Biochemist: The target is the NO VEIN C-terminal domain-containing protein from Nocardioides sp. LS1.

Target sequence: MEGRVHDDFGDEASEGSSVDTAGVSLVLDYERSCGRIPEEQAHNNPGYDVLSKDADGVVLRRIEIKSIGGAWTLFGVWMSATQLDENRTHPADFWLYVVEHADDDDAVIHRIHNPAGEATKFGFDDGWQALREPEIERDETGQALLSSTRRLLGWRKPEE

Starting binder: GYAEMVKLLREDPEKFLRAVKERAKQYGPRDRAEFAEYILEFFKEQGVSPELTKRLKDIFASL

Modelled complex:
């Protein structure tokens, strides 16, 4: 009977835990919305966080996720040497997804295909944002909103 | 980017440290630890003082 205290026992959880969990959840939703079958990898997989397959079990994407509670700003994102090595082994299907505002309703996924050619010892700089795959935002009629006037446009989960 | 980081660190190290702290708060624990490692390596490459490096470490320890 104590379940009457609201189930919004909430986002006071550790900021880091909430950001990571929200980021992975959003990426899984995105992959499913594209018709792929994503599988979150065990935490002891040091090369990427999500493996995404087609219906026949063919690997389509190996996805490393960087989740940020705020905006993707001055500092770039970094990949470990292990992540870079995994990318170099699988250049055709390795992806870096950067999720900004990850634990917020305004969360946005940015996708970078095969980032290893751009990686440095300090990771990627602001130039990675120019390497993002564009997303086309749609209005409530399904009409594409051109992204040419909006910087940093990424995939947003559709409003419910 | 890298060039902007070098410029900011050179011109206003206090502002650089504040920016690092704000970004670190936005990461989960794993990414925060990775970020700390890369900023420490960046400091090593720039030849910053041991005093500034200690302040950086204190920032991450406080989070």
């Amino acid at each position: 009977m104590e379940g009457r205290v609201h189930d919004d026992f909430g986002d006071e959880a550790s900021e880091g835990s909430s950001v990571d969990t929200a980021g992975v959840s959003l990426v899984l939703d995105y992959e499913r919305s594209c018709g792929r079958i994503p599988e979150e990898q065990a935490h002891n997989n040091p090369g990427y966080d999500v493996l995404s397959k087609d219906a026949d079990g063919v690997v389509l994407r190996r996805i490393e996720i960087k989740s940020i509670g705020g905006a993707w700003t001055l500092f770039g994102v970094w990949m470990s040497a292990t992540q870079l090595d995994e990318n170099r082994t699988h250049p055709a299907d390795f992806w870096l997804y950067v999720v900004e505002h990850a634990d917020d309703d305004d969360a946005v996924i940015h996708r970078i295909h095969n980032p290893a050619g751009e990686a440095t010892k300090f990771g990627f700089d602001d130039g990675w944002q120019a390497l993002r795959e564009p997303e086309i935002e749609r209005d409530e009629t399904g009409q594409a909103l051109l992204s040419s006037t909006r910087r940093l446009l990424g995939w947003r989960k559709p409003e419910e | 980017g890298y060039a902007e980081m070098v410029k900011l660190l050179r011109e206003d190290p206090e502002k650089f440290l504040r920016a690092v702290k704000e970004r670190a708060k936005q990461y989960g624990p794993r990414d925060r630890a990775e970020f700390a490692e890369y900023i420490l390596e960046f400091f090593k490459e720039q030849g910053v003082s041991p005093e500034l490096t200690k302040r950086l470490k204190d920032i991450f320890a406080s989070l």

Structural biologist: Every structure and outcome here is computed, not measured.

Biochemist: The binder's Tyr38, in helix 3, packs on target Trp78 and hydrogen-bonds to the backbone of Met79 and Ser80. Would ordering p.Tyr38Gly give me a better binder?

Structural biologist: Yes, a far better one is predicted, and it becomes the working design. Glycine only grazes target Trp78, while binder Asp31 now packs against target Lys66. The contacts don't explain so large a gain; perhaps the ring hindered the helix from settling.

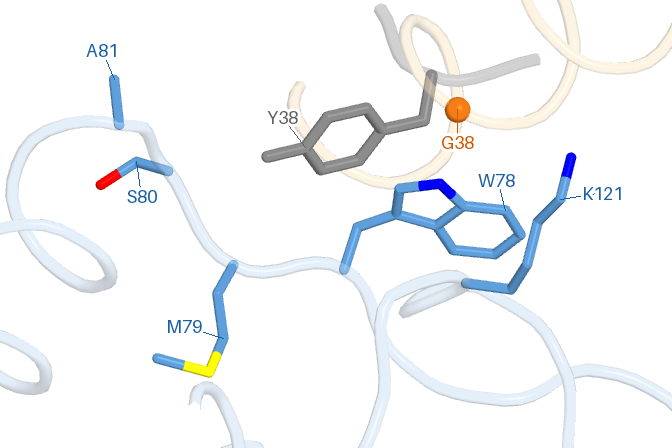
p.Tyr38Gly beside target Trp78, Met79 and Ser80, with the old side chain gray, the new residue orange and the target blue. The close-ups each come from a single predicted structure, whose polar contacts are dashed; the discussion ignores those that don't recur across predictions.

Biochemist: That Asp31 forms a salt bridge with target Lys66, near the acidic Asp20 and Glu64. True or false: p.Asp31Trp binds about as well as the working design?

Structural biologist: False; predicted binding is far worse, with no reliable placement of the binder. A bulky, uncharged ring probably suits this charged patch poorly.

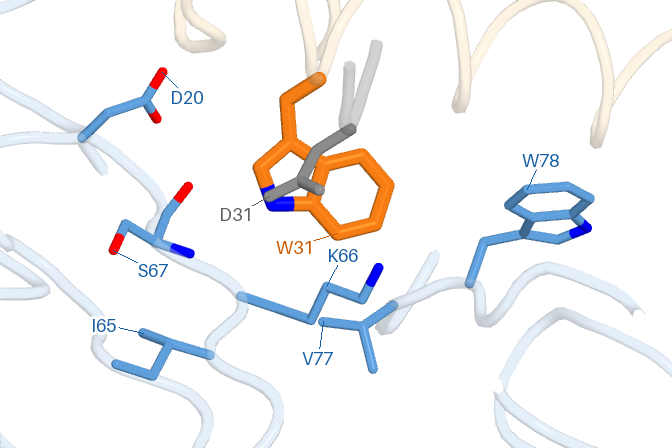
p.Asp31Trp near target Asp20, Lys66 and Trp78.

Biochemist: Our Arg23, in helix 2, packs on target Ile68 and Phe75 and hydrogen-bonds to that loop's backbone. Our Tyr27, in the turn following helix 2, touches target Ile68, and our Glu45 brushes target Lys121. Is p.Arg23Tyr + p.Tyr27Phe + p.Glu45Asp worth pursuing?

Structural biologist: Yes, it is predicted to bind better, and all three carry forward. Tyr23 lies against target Thr73, Phe75 and Gly76, hydrogen-bonding to the Gly76 backbone. Phe27 adds target Val77, while Asp45 has no stable partner. Aromatic packing may help, but this candidate can't apportion credit.

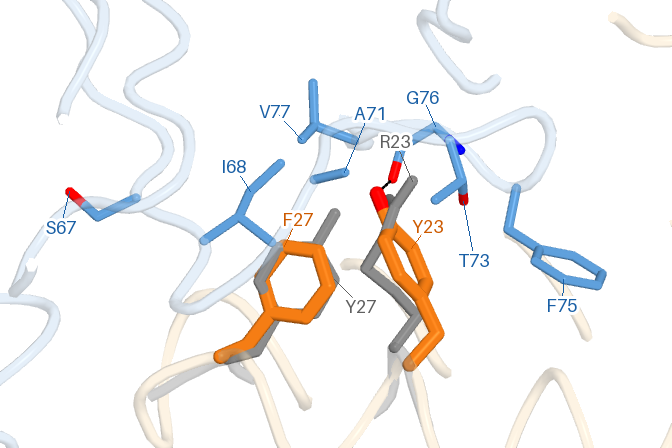
p.Arg23Tyr + p.Tyr27Phe among target Ile68, Thr73, Phe75 and Val77.

Biochemist: With those rings on the target loop and our Asp31 paired with target Lys66, is p.Tyr23Glu + p.Phe27Tyr + p.Asp31Glu a stronger binder?

Structural biologist: No, it is predicted to be much weaker, and its position is uncertain. Putting a charge against target Phe75 could be costly, though any of the three might be responsible.

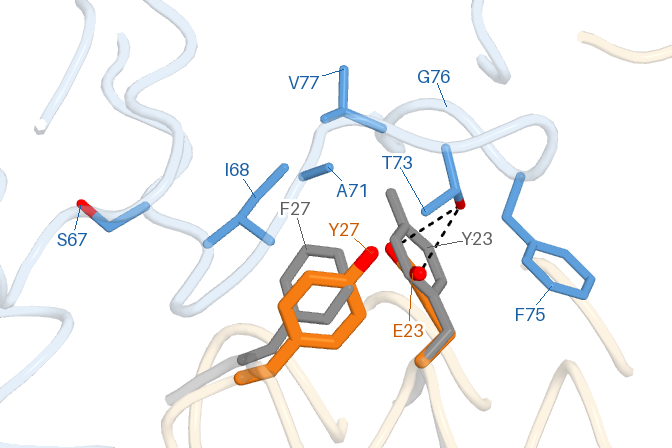
p.Tyr23Glu + p.Phe27Tyr near target Ile68, Phe75 and Val77.

Biochemist: Our Tyr23 still covers target Thr73, Phe75 and Gly76. What does p.Tyr23His do to complex formation?

Structural biologist: It is predicted to be strongly disfavoured. Histidine keeps the backbone hydrogen bond and touches target Ile68 and Phe75, but stops packing on Thr73 and Gly76. The hydrogen bond alone seems insufficient without tyrosine's broader face.

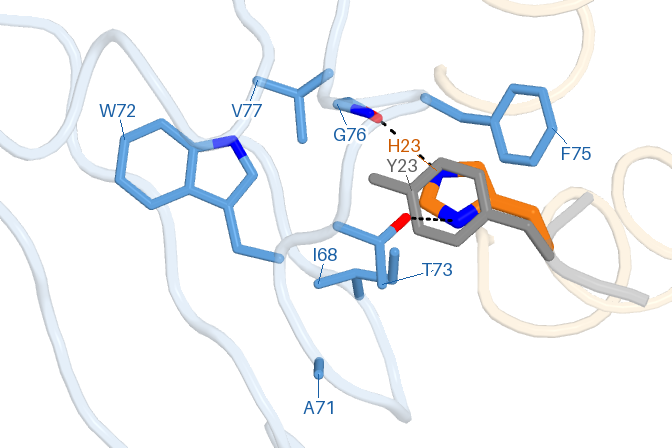
p.Tyr23His beside target Thr73, Phe75 and Gly76.

Biochemist: Our Glu4, in helix 1, sits near the like-charged target Asp126, and our Phe35, in helix 3, packs on target Phe75 and Trp78. Should I order p.Glu4Asn + p.Phe35Glu for better binding?

Structural biologist: No, expect a far worse binder, with no dependable docking. I suspect the cost of burying a carboxylate against aromatic rings, although neither change appears alone.

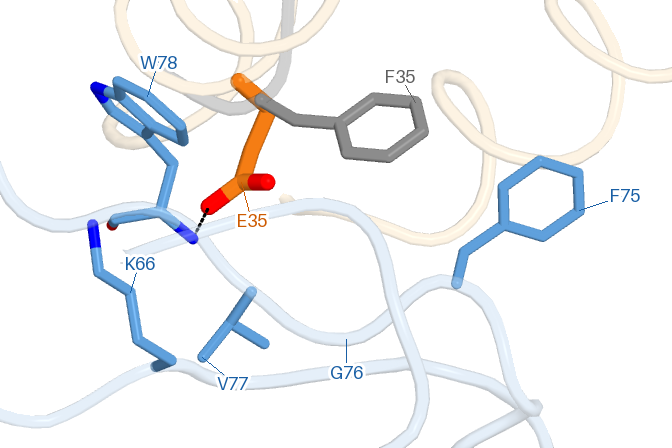
p.Phe35Glu next to target Phe75 and Trp78.

Biochemist: Take the same Phe35, against both rings. I claim p.Phe35Met leaves binding about equal. True or false?

Structural biologist: False; it is predicted to bind better and becomes the working design. Methionine retains target Trp78 but gives up Phe75, and binder Glu34 gains packing on target Ser80. A flexible hydrophobic chain may fit more comfortably than a rigid ring.

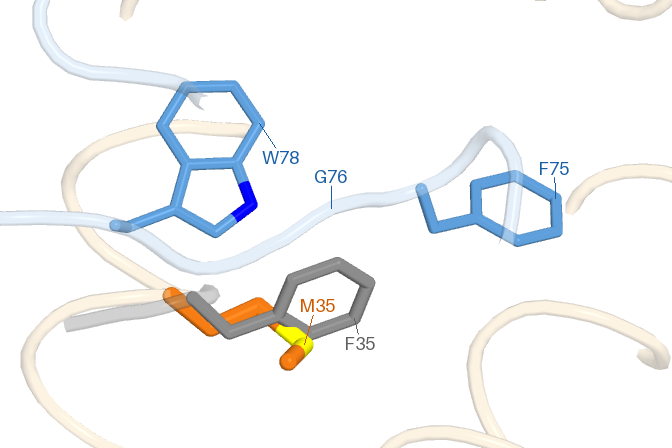
p.Phe35Met beside target Phe75 and Trp78.

Biochemist: Our Arg30, in helix 3, forms salt bridges with target Asp49 and Glu64, close to the positive Lys66. Does p.Arg30Lys merit pursuing?

Structural biologist: Not for binding, which is predicted to be about unchanged, so arginine stays. Lysine makes both salt bridges, suggesting that either positive side chain serves.

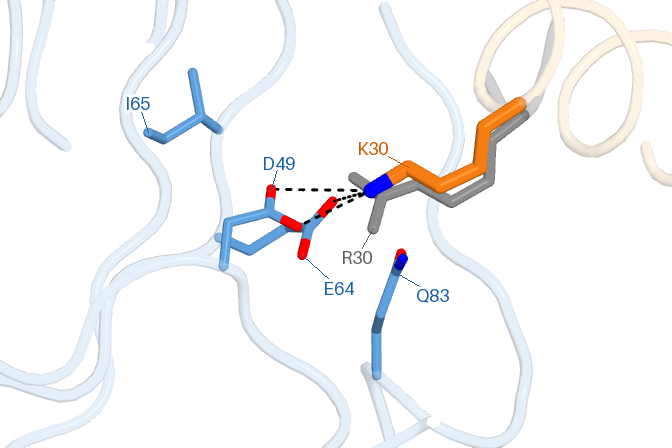
p.Arg30Lys facing target Asp49 and Glu64.

Biochemist: Our Ala19, in helix 2, touches target Phe75, and our Ile39, in helix 3, touches target Trp78. Does p.Ala19Gln + p.Ile39Met bind more strongly?

Structural biologist: Yes, by prediction, and both join the working design. Gln19 stays on target Phe75, Met39 spans Phe75 and Trp78, and binder Leu8 now reaches Phe75 too. Longer side chains probably enclose that ring better, though their separate contributions are unknown.

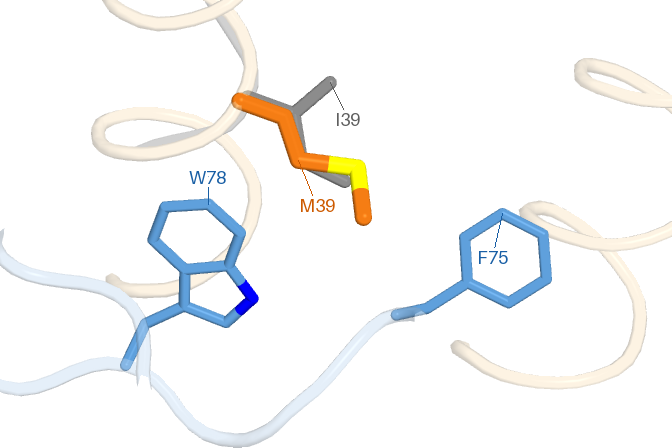
p.Ile39Met against target Phe75 and Trp78.

Biochemist: Our Tyr2, in helix 1, packs on target Lys121 and makes a backbone hydrogen bond to Asp125. How would p.Tyr2Trp affect complex formation?

Structural biologist: It is predicted to be essentially unaffected, so tyrosine stays. Tryptophan keeps both interactions and adds target Trp78 and Gly123, apparently without benefit.

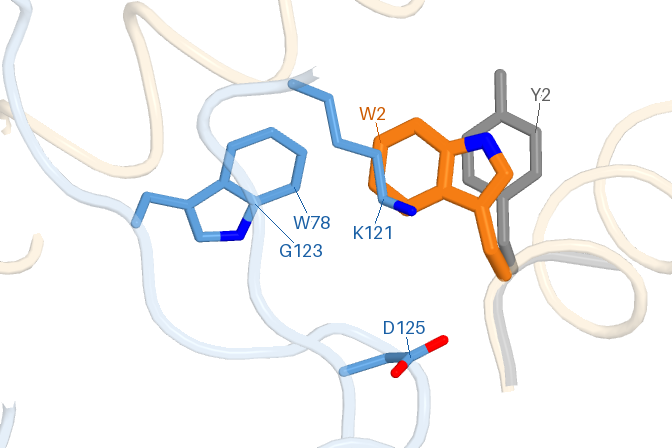
p.Tyr2Trp among target Trp78, Lys121, Gly123 and Asp125.

Biochemist: Our Gln26, ending helix 2, packs on target Gly69, pairs with it backbone to backbone, and hydrogen-bonds to the Gly70 backbone. Would ordering p.Gln26Leu improve on what I have?

Structural biologist: No, the prediction is an equivalent binder, and we keep glutamine. Leucine trades the bond to target Gly70 for packing on Ile68. The Gly69 pairing survives, presumably because it needs no particular side chain.

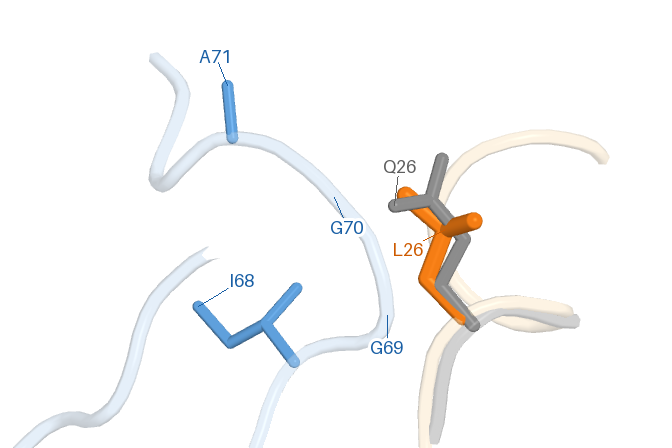
p.Gln26Leu beside target Ile68, Gly69 and Gly70.

Biochemist: Our Arg30 still bridges target Asp49 and Glu64. True or false: with Gln19 and Met39 now present, p.Arg30Lys and the working design bind about equally?

Structural biologist: True, as modelled, so arginine remains. This time lysine pairs only with target Asp49, suggesting that the Glu64 bridge is dispensable.

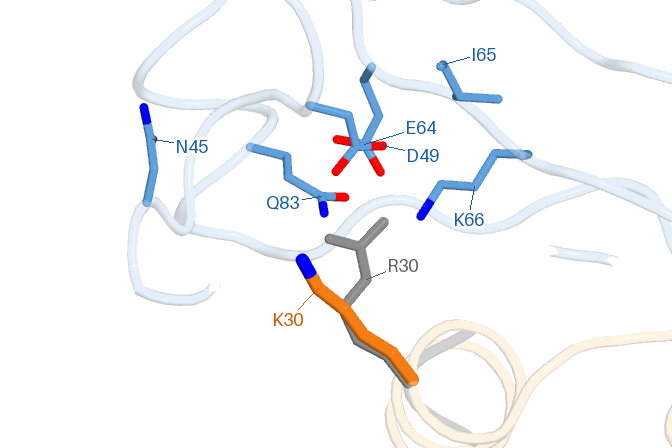
p.Arg30Lys near target Asp49, Glu64 and Lys66.

Biochemist: Our Tyr23 rests on target Thr73, Phe75 and Gly76. Is the reversion p.Tyr23Arg worth following up?

Structural biologist: No, it is predicted to bind far worse. Arginine packs on target Ile68 and Phe75 and hydrogen-bonds to Thr73 and the backbone of Ala71 and Phe75. Like histidine, it loses the packing on Thr73 and Gly76, so tyrosine's fit seems to outweigh extra hydrogen bonds.

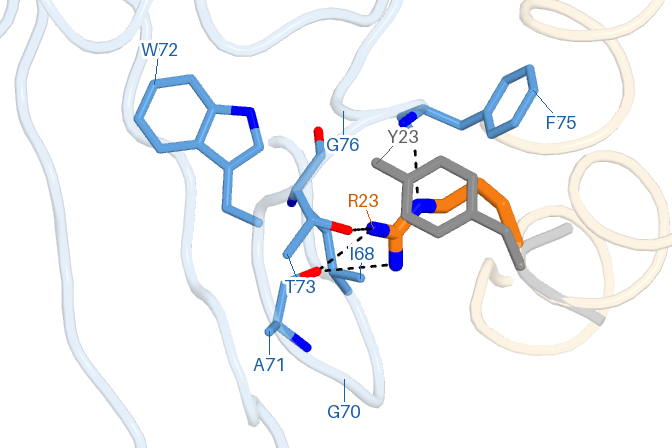
p.Tyr23Arg along target Ala71, Thr73, Phe75 and Gly76.

Biochemist: Our Phe27 packs on target Ile68 and Val77. Our Glu34, in helix 3, pairs with target Lys66, touches Ser80 and hydrogen-bonds to Gln83. Is p.Phe27Tyr + p.Glu34Asp stronger?

Structural biologist: No, it is much weaker in the prediction. Tyr27 keeps its packing and adds a hydrogen bond to the target Gly76 backbone. Asp34 holds target Lys66 but loses Ser80 and Gln83. Either the shorter reach or the added hydroxyl could be responsible.

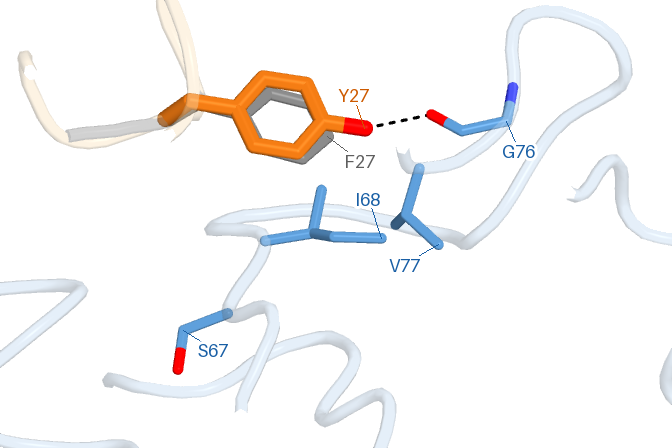
p.Phe27Tyr beside target Ile68, Gly76 and Val77.

Biochemist: Our Val20, in helix 2, touches target Phe75, our Phe27 covers target Ile68 and Val77, and our Asp31 pairs with target Lys66. Predict complex formation for p.Val20Phe + p.Phe27Arg + p.Asp31Met.

Structural biologist: It is predicted to be heavily disfavoured, with no trustworthy arrangement. Crowding, a charge on a hydrophobic patch and removal of a salt bridge are all plausible causes.

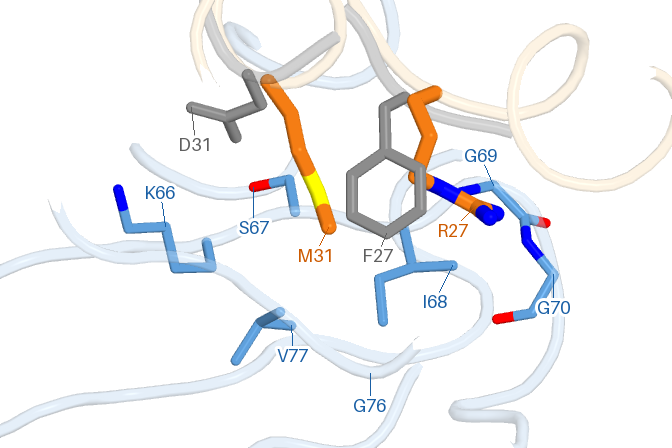
p.Asp31Met + p.Phe27Arg near target Lys66, Ile68 and Val77.

Biochemist: Back to our Tyr2, against target Lys121 and Asp125. Would ordering p.Tyr2Leu get me a better binder?

Structural biologist: No, an equivalent one is expected, so tyrosine stays. Leucine preserves the packing and the backbone hydrogen bond, so a ring seems unnecessary here.

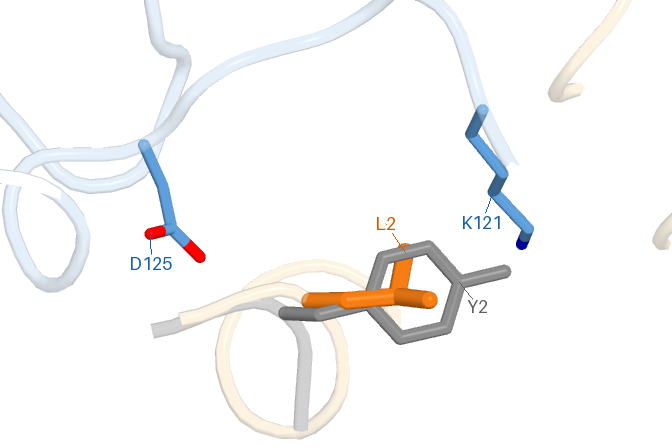
p.Tyr2Leu beside target Lys121 and Asp125.

Biochemist: Which design comes out best overall?

Structural biologist: The one carrying p.Ala19Gln + p.Arg23Tyr + p.Tyr27Phe + p.Phe35Met + p.Tyr38Gly + p.Ile39Met + p.Glu45Asp. It is predicted to bind far better than the start, with a confidently modelled interface.

Its sequence: GYAEMVKLLREDPEKFLRQVKEYAKQFGPRDRAEMAEGMLEFFKDQGVSPELTKRLKDIFASL

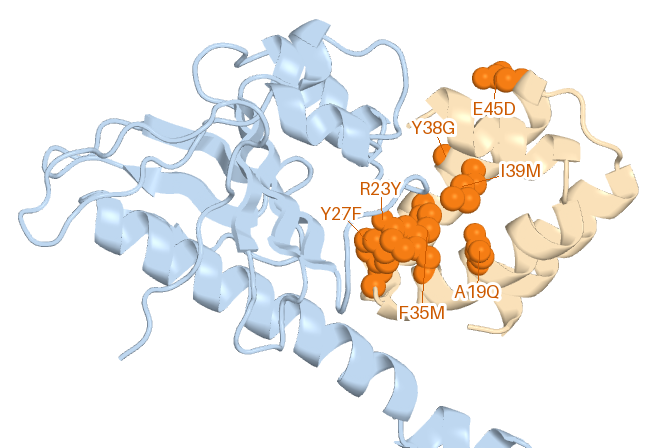
The whole final complex, with the target pale blue, the binder pale orange and side chains that differ from the start as orange spheres.

Biochemist: So what does this target want from a binder?

Structural biologist: The predictions favour a largely hydrophobic cradle for target Phe75 and Trp78, built from binder Met5, Leu8, Phe16, Gln19, Val20, Met35 and Met39. Single changes support tyrosine at binder position 23, methionine over phenylalanine at 35, and glycine over tyrosine at 38. Phe27 covers target Ile68 and Val77, though its contribution is never isolated.

Alongside, they favour a design with binder Asp31 and Glu34 facing target Lys66, and arginine or lysine at 30 facing target Asp49. Binder position 2 tolerates tryptophan or leucine, and 26 tolerates leucine. Avoid histidine or arginine at 23 and tryptophan at 31. On the weaker evidence of combined changes, also avoid charges at 27 or 35, glutamate at 23 and a shorter acid at 34.